Substitutions in a minibinder directed at a bacterial PLP-dependent lyase/thiolase

The site on this bacterial PLP-dependent lyase/thiolase posed a problem of mixed chemistry. Built largely from loops, it presented aliphatic and aromatic side chains beside arginines, a histidine and exposed backbone, so a binder had to cover nonpolar surface while satisfying polar groups. All effects on binding were estimated from modeled structures and were not tested experimentally.

Target sequence: MNATLTRFPLTRPEENGPAVLWGGMYESGSLKHLTYELCLNAAPRDARGFVEISGSSTALALDLLGRRRRLPTVAVADASGRDHLTRRGFRGRVHTITSIGEAHEVCLEYERAGWYWPRQFTNPALVGYVERWAWRLLRQLRADWPGIRHLVCGFGTGATVAGLHRVFAPLGYAVVGLQARRGDPVPGWRNYALQNVGEQDLFHRYQADIPLATAAGADAPGRGALQSLVAFAHTHTHPEQVLVISHDGRPRGDLAGRSDDRPPWVRPRSPALTDRPRPLG

Starting binder, 88 residues: SLVEYLKDEKNRKEVMEKLNELEDKLEEMKQKAIKEGKGNYDPDEVYKIIIIKMSVQDMQYLLNQKDFEKVEKTLKDFIEYVEKVAKE

Computed backbone of the complex, before any changes:
Amino acid sequence: MNATLTRFPLTRPEENGPAVLWGGMYESGSLKHLTYELCLNAAPRDARGFVEISGSSTALALDLLGRRRRLPTVAVADASGRDHLTRRGFRGRVHTITSIGEAHEVCLEYERAGWYWPRQFTNPALVGYVERWAWRLLRQLRADWPGIRHLVCGFGTGATVAGLHRVFAPLGYAVVGLQARRGDPVPGWRNYALQNVGEQDLFHRYQADIPLATAAGADAPGRGALQSLVAFAHTHTHPEQVLVISHDGRPRGDLAGRSDDRPPWVRPRSPALTDRPRPLG
Amino acid sequence: SLVEYLKDEKNRKEVMEKLNELEDKLEEMKQKAIKEGKGNYDPDEVYKIIIIKMSVQDMQYLLNQKDFEKVEKTLKDFIEYVEKVAKE
């Protein structure tokens, strides 16, 4: 047990920039770690293992958490996703597909054979699991970061942004979902889940100006998503009031000795920007 | 061939527009299936709509990368999958 992870890993990397929740600090490399720990605790006791359509964060979380339960994981992914998982130290089995159309039937076959399939795109319980850890985040923010009034989160399935919205929005926080543009990488960034019907009406939705994808094979996970979320905070909000939810980003200090090739963050701008949702004070 | 067709910028813009319209229609179908189910929707039928949407999103990305051979393959796989689902 690592005492440094009993609290959420929050920092403010730039003096006049947003605070960041560093999801990459969790042991399986992303915020999926928190959600899928709860998901797997609720899995059937007689499950033979776990199966999911994933070539990235979900598969990595299931792999680590499954192995701690002495259960195997199967990731259903194309060759690019398989290669990414291999580079990230995935120890489960990859069921390699040649088209996405195969994925659903493959998962059904595993499910019929006694494997648990969380169904990350459609399972509404995942929103509830996010909600459960979001209450802990709220308590820490109120205690340690009282100036934070906005959350900015990229979304794919929608589970994270929806669960954060359920906890934070009733208390007057603005919860902003950043959606990938059409033609940007990673289809899931625009495939918000059924877990939160009407999610367009529940949280503020914007299109990202910079691609949100951690493209398969990226050497610096979370880099594109973090850059996009921070740029949004600088251009559309008061960044000092913002917490950016970095799904799989890590602080620069964890990469000691690495050349810093990250682009500089955009300087804060006047808040005179017109936007569809209005920032809450 | 589709690959030759896509080499023309005007044709690429037209195809992108059609992909965008298709994505919007698939999203509407997904939301309708969820709402009409009133909490009892068939998750596997909704999953099929999501898979079809993911194929459209892949083609949008590949078109931007000008990987026209992969756009053509993805379209063939998409059509094959839709035809299979329609026969069920």

Each mutant was made from, and compared with, the best design so far, termed the parent sequence.

(1) Much weaker binding was computed for glutamate 27 to valine, tyrosine 41 to histidine and tyrosine 47 to tryptophan. The mutant could not be placed reliably on the target. Binder Tyr47 had lain against target Ile53, His104, Trp117, Arg119, Phe121 and Thr122, where tryptophan may have been too bulky, although its effect was not isolated.

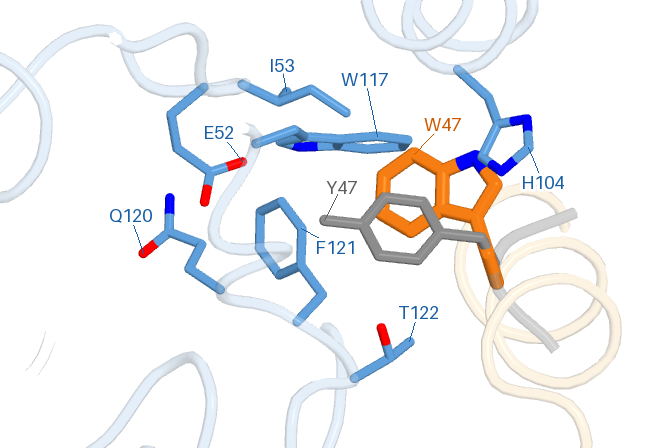
Tyrosine 47 to tryptophan, with the old side chain in gray, the new in orange, and target residues including His104, Trp117 and Phe121 in blue. Throughout, dashed lines are the polar contacts of just the one model drawn; some don't hold up in repeat predictions, and the text doesn't count them.

(2) For the binder carrying glutamate 21 to lysine, glutamine 60 to alanine and aspartate 77 to glutamate, predicted association was strongly disfavored relative to the parent sequence. Asp77 had rested on target Ser99, which Glu77 only grazed. Indirect losses may also have mattered: binder Asn20 gave up its backbone hydrogen bond with target Arg182, and binder Ile34 left target Val197.

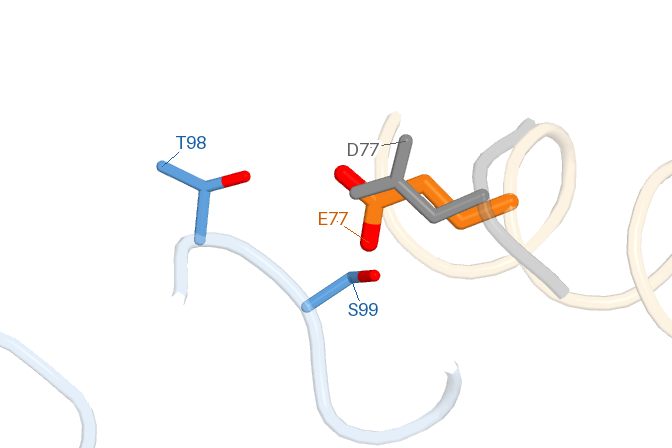
Aspartate 77 to glutamate beside target Thr98 and Ser99.

(3) Glutamate 23 to leucine and aspartate 44 to leucine left the design a much weaker predicted binder. No dependable binding mode emerged. Glu23 and Asp44 had formed salt bridges with target Arg182 and Arg119, respectively, and Asp44 had hydrogen-bonded to target His104. Leucine can supply none of these interactions, which probably explained the decline.

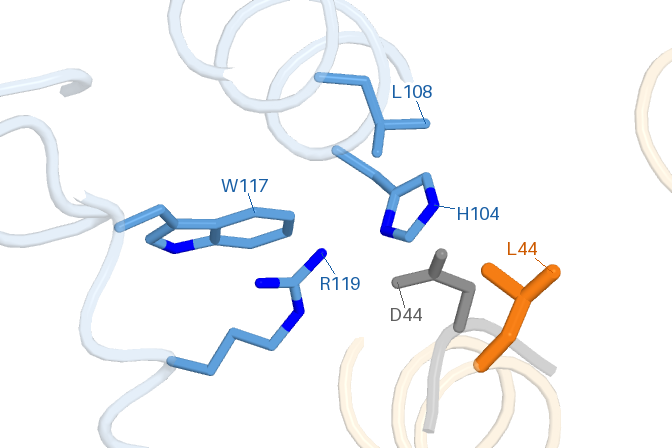
Aspartate 44 to leucine near target His104, Trp117 and Arg119.

(4) Essentially unaltered binding was computed for methionine 54 to isoleucine, lysine 73 to isoleucine and aspartate 77 to glutamine. Ile54 preserved the nonpolar contacts with target Ile100 and Phe121 and added Asn191, Gln77 stayed on target Ser99, and position 73 lost only a marginal contact. The substitutions appeared tolerated but were not retained.

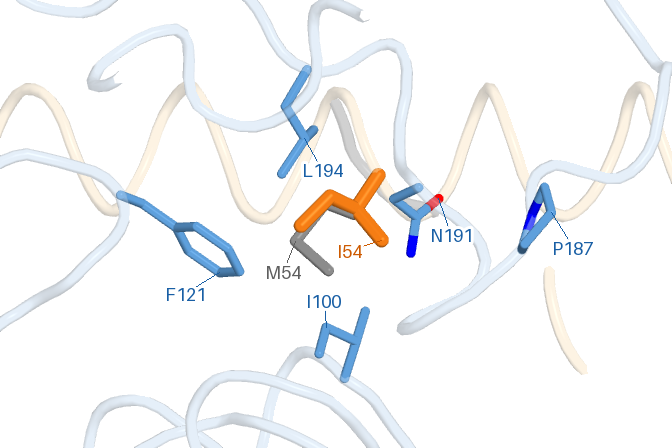
Methionine 54 to isoleucine with target Ile100, Phe121 and Asn191.

(5) With asparagine 20 to aspartate, aspartate 24 to arginine and proline 43 to alanine, modeled association was strongly disfavored. The binder's placement became uncertain. Asn20 and Asp24 had both engaged target Arg182, so the charge reversal at position 24 plausibly exchanged a salt bridge for repulsion.

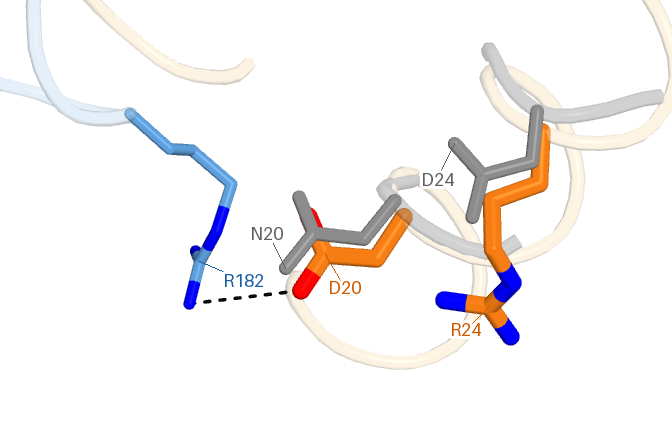
Asparagine 20 to aspartate and aspartate 24 to arginine beside target Arg182.

(6) Tyrosine 41 to phenylalanine, tyrosine 47 to leucine and tyrosine 61 to valine made the design a much stronger predicted binder. Phe41 lay against target Thr122, whose backbone Tyr41 had hydrogen-bonded. Leu47 kept target His104, Trp117 and Phe121 from the tyrosine's wider contacts, while Val61 kept target Pro185 and exchanged Asp184 for Gly183. Binder Ile51 also reached target His104. Smaller nonpolar side chains may have let the helix seat better without burying hydroxyl groups, although no single substitution could be credited. This mutant became the parent sequence.

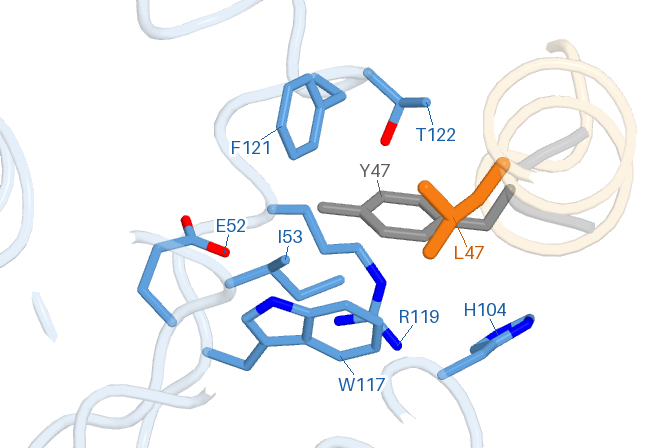
Tyrosine 47 to leucine among target His104, Trp117 and Phe121.

(7) Much weaker binding was computed for glutamine 31 to valine, aspartate 44 to leucine and serine 55 to asparagine. Leu44 still touched target His104, but the hydrogen bond to it and the salt bridge to target Arg119 disappeared. Binder Lys48 also left His104 as binder Tyr81 reached it. Positions 31 and 55 made little or no contact, suggesting that the lost carboxylate was the main cost.

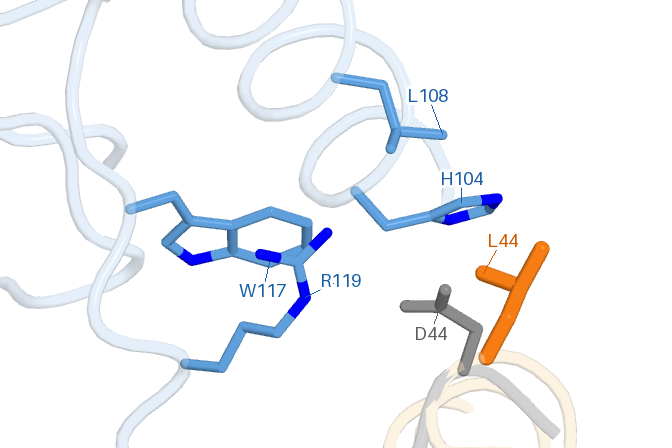
Aspartate 44 to leucine with target His104, Leu108 and Arg119.

(8) For the mutant carrying glutamate 23 to arginine and glutamine 31 to methionine, predicted association was far less favorable than for the parent sequence. No reliable complex was obtained. Gln31 had lacked a stable partner, so the likelier cause was a positive charge replacing the acid paired with target Arg182.

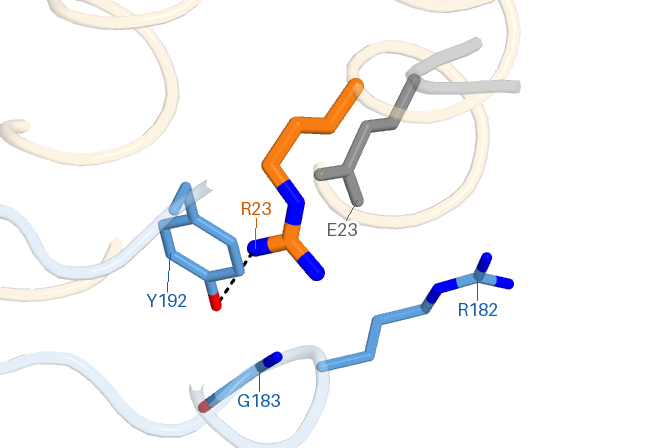
Glutamate 23 to arginine near target Arg182, Gly183 and Tyr192.

(9) Asparagine 20 to glutamine, leucine 47 to isoleucine and methionine 54 to alanine left a much weaker binder in the model. Gln20 maintained the interactions with target Arg182, but Ile47 shifted from target Phe121 toward Arg119 and Thr122, and Ala54 met target Tyr192 instead of Ile100 and Phe121. Binder Lys73 also lost its hydrogen bond to the backbone of target Thr98. Uncovering the hydrophobic patch was a plausible cause.

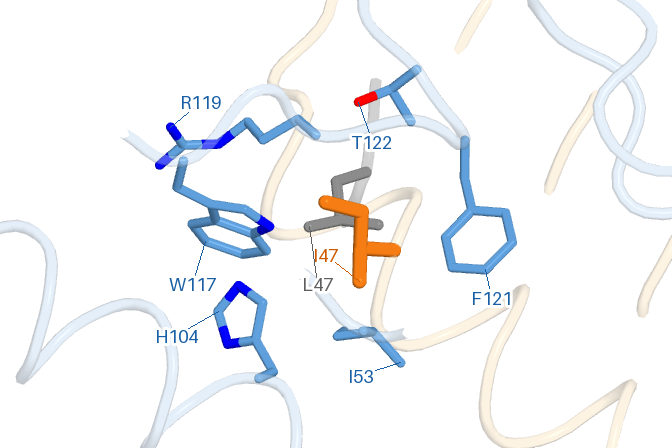
Leucine 47 to isoleucine among target His104, Trp117, Phe121 and Thr122.

(10) Sharply reduced binding was computed for glutamine 31 to valine, proline 43 to isoleucine and lysine 53 to arginine. Ile43 extended proline's contact with target Arg119 to Thr122 and Asn123, and Arg53 gained a hydrogen bond to the backbone of target Asn191. However, hydrogen bonds from binder Asp44 to target His104 and from binder Lys73 to target Thr98 were lost. Removing the rigid proline may have displaced the neighboring aspartate.

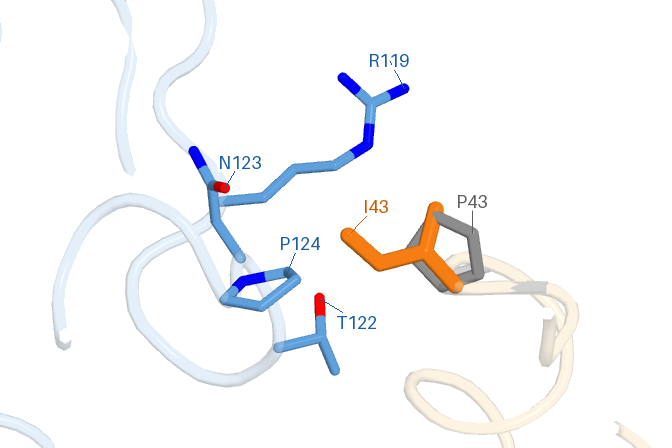
Proline 43 to isoleucine beside target Arg119, Thr122 and Asn123.

(11) With glutamate 23 to asparagine and isoleucine 50 to threonine, association was predicted to be strongly disfavored. The binding geometry was unresolved. Neutral Asn23 could not reproduce the salt bridge to target Arg182, and Thr50 offered less nonpolar surface for target Phe121; either could have contributed.

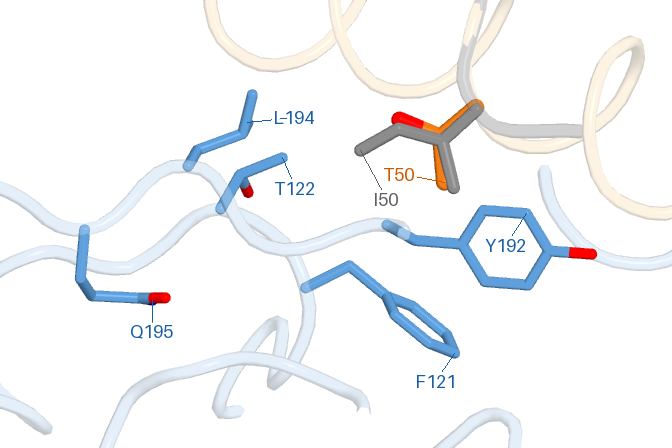
Isoleucine 50 to threonine near target Phe121, Thr122 and Tyr192.

(12) Lysine 48 to glutamate and glutamine 60 to glutamate left the design a weaker predicted binder. Glu48 retained little of the lysine's contact with target His104, a possible reason for the decline. Glu60, like the glutamine, only brushed target Arg182 and Gly183 and formed no salt bridge.

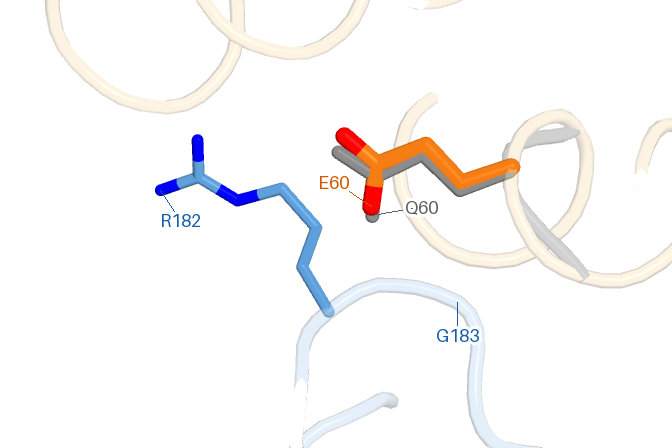
Glutamine 60 to glutamate beside target Arg182 and Gly183.

(13) Much weaker binding was computed for asparagine 20 to phenylalanine, aspartate 44 to glutamate and valine 61 to arginine. Phe20 and Glu44 kept their predecessors' interactions, while Arg61 held target Pro185 but lost Gly183, whose backbone now hydrogen-bonded to binder Gln60. Binder Lys48 left target His104, and binder Asp58 approached the like-charged target Asp78. These shifts may have contributed, but did not clearly explain so large a loss.

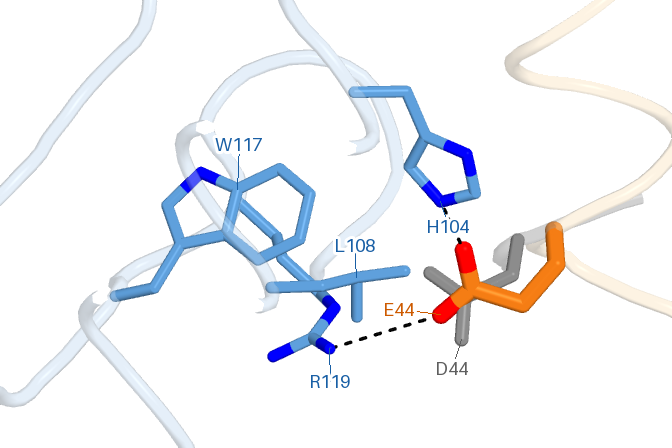
Aspartate 44 to glutamate with target His104, Trp117 and Arg119.

(14) For the binder carrying lysine 53 to methionine and glutamine 57 to methionine, predicted association was favored over the parent sequence. Position 53 still grazed target Tyr192, and position 57 still lay against target Arg190 and Tyr192, so the contacts did not explain the gain. Methionine may have better suited the aromatic ring, or removing the lysine may have eased repulsion near the arginine. Both substitutions were retained.

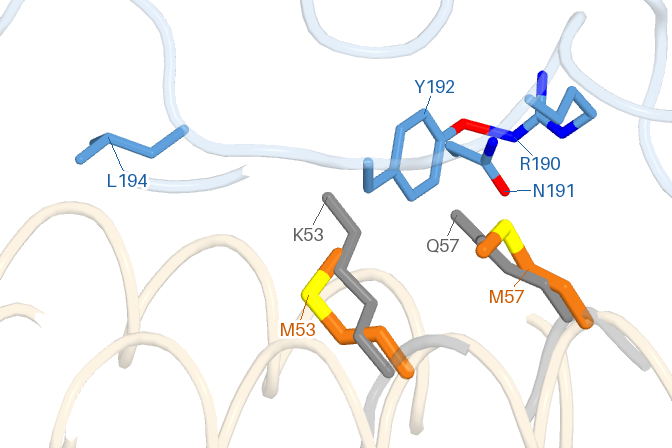
Glutamine 57 to methionine and lysine 53 to methionine near target Arg190 and Tyr192.

Mutant 14 was the best design overall, combining Phe41, Leu47, Met53, Met57 and Val61, and was predicted to bind far better than the starting binder.

Final sequence: SLVEYLKDEKNRKEVMEKLNELEDKLEEMKQKAIKEGKGNFDPDEVLKIIIIMMSVMDMQVLLNQKDFEKVEKTLKDFIEYVEKVAKE

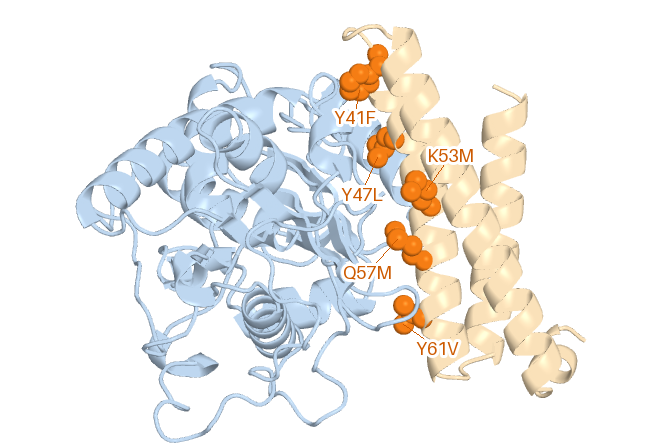
The final complex, with the target in pale blue, the binder in pale orange, and side chains differing from the start as orange spheres.

Overall, the predictions favored a nonpolar helical face flanked by acidic anchors. Binder Leu47, Ile50, Ile51 and Met54 covered the target patch of Ile100, His104, Trp117 and Phe121, with isoleucine also tolerated at position 54. Binder Glu23 and Asp24 paired with target Arg182, Glu23 also reached target Arg190, and binder Asp44, next to Pro43, engaged target His104 and Arg119. Phe41, Leu47 and Val61 were preferred as a group over tyrosines, as were methionines at 53 and 57 over lysine and glutamine. Although substitutions were never made singly, the predictions argued against neutralizing or reversing the anchors, replacing Pro43, placing tryptophan or isoleucine at 47, and putting small or polar side chains at 50 and 54.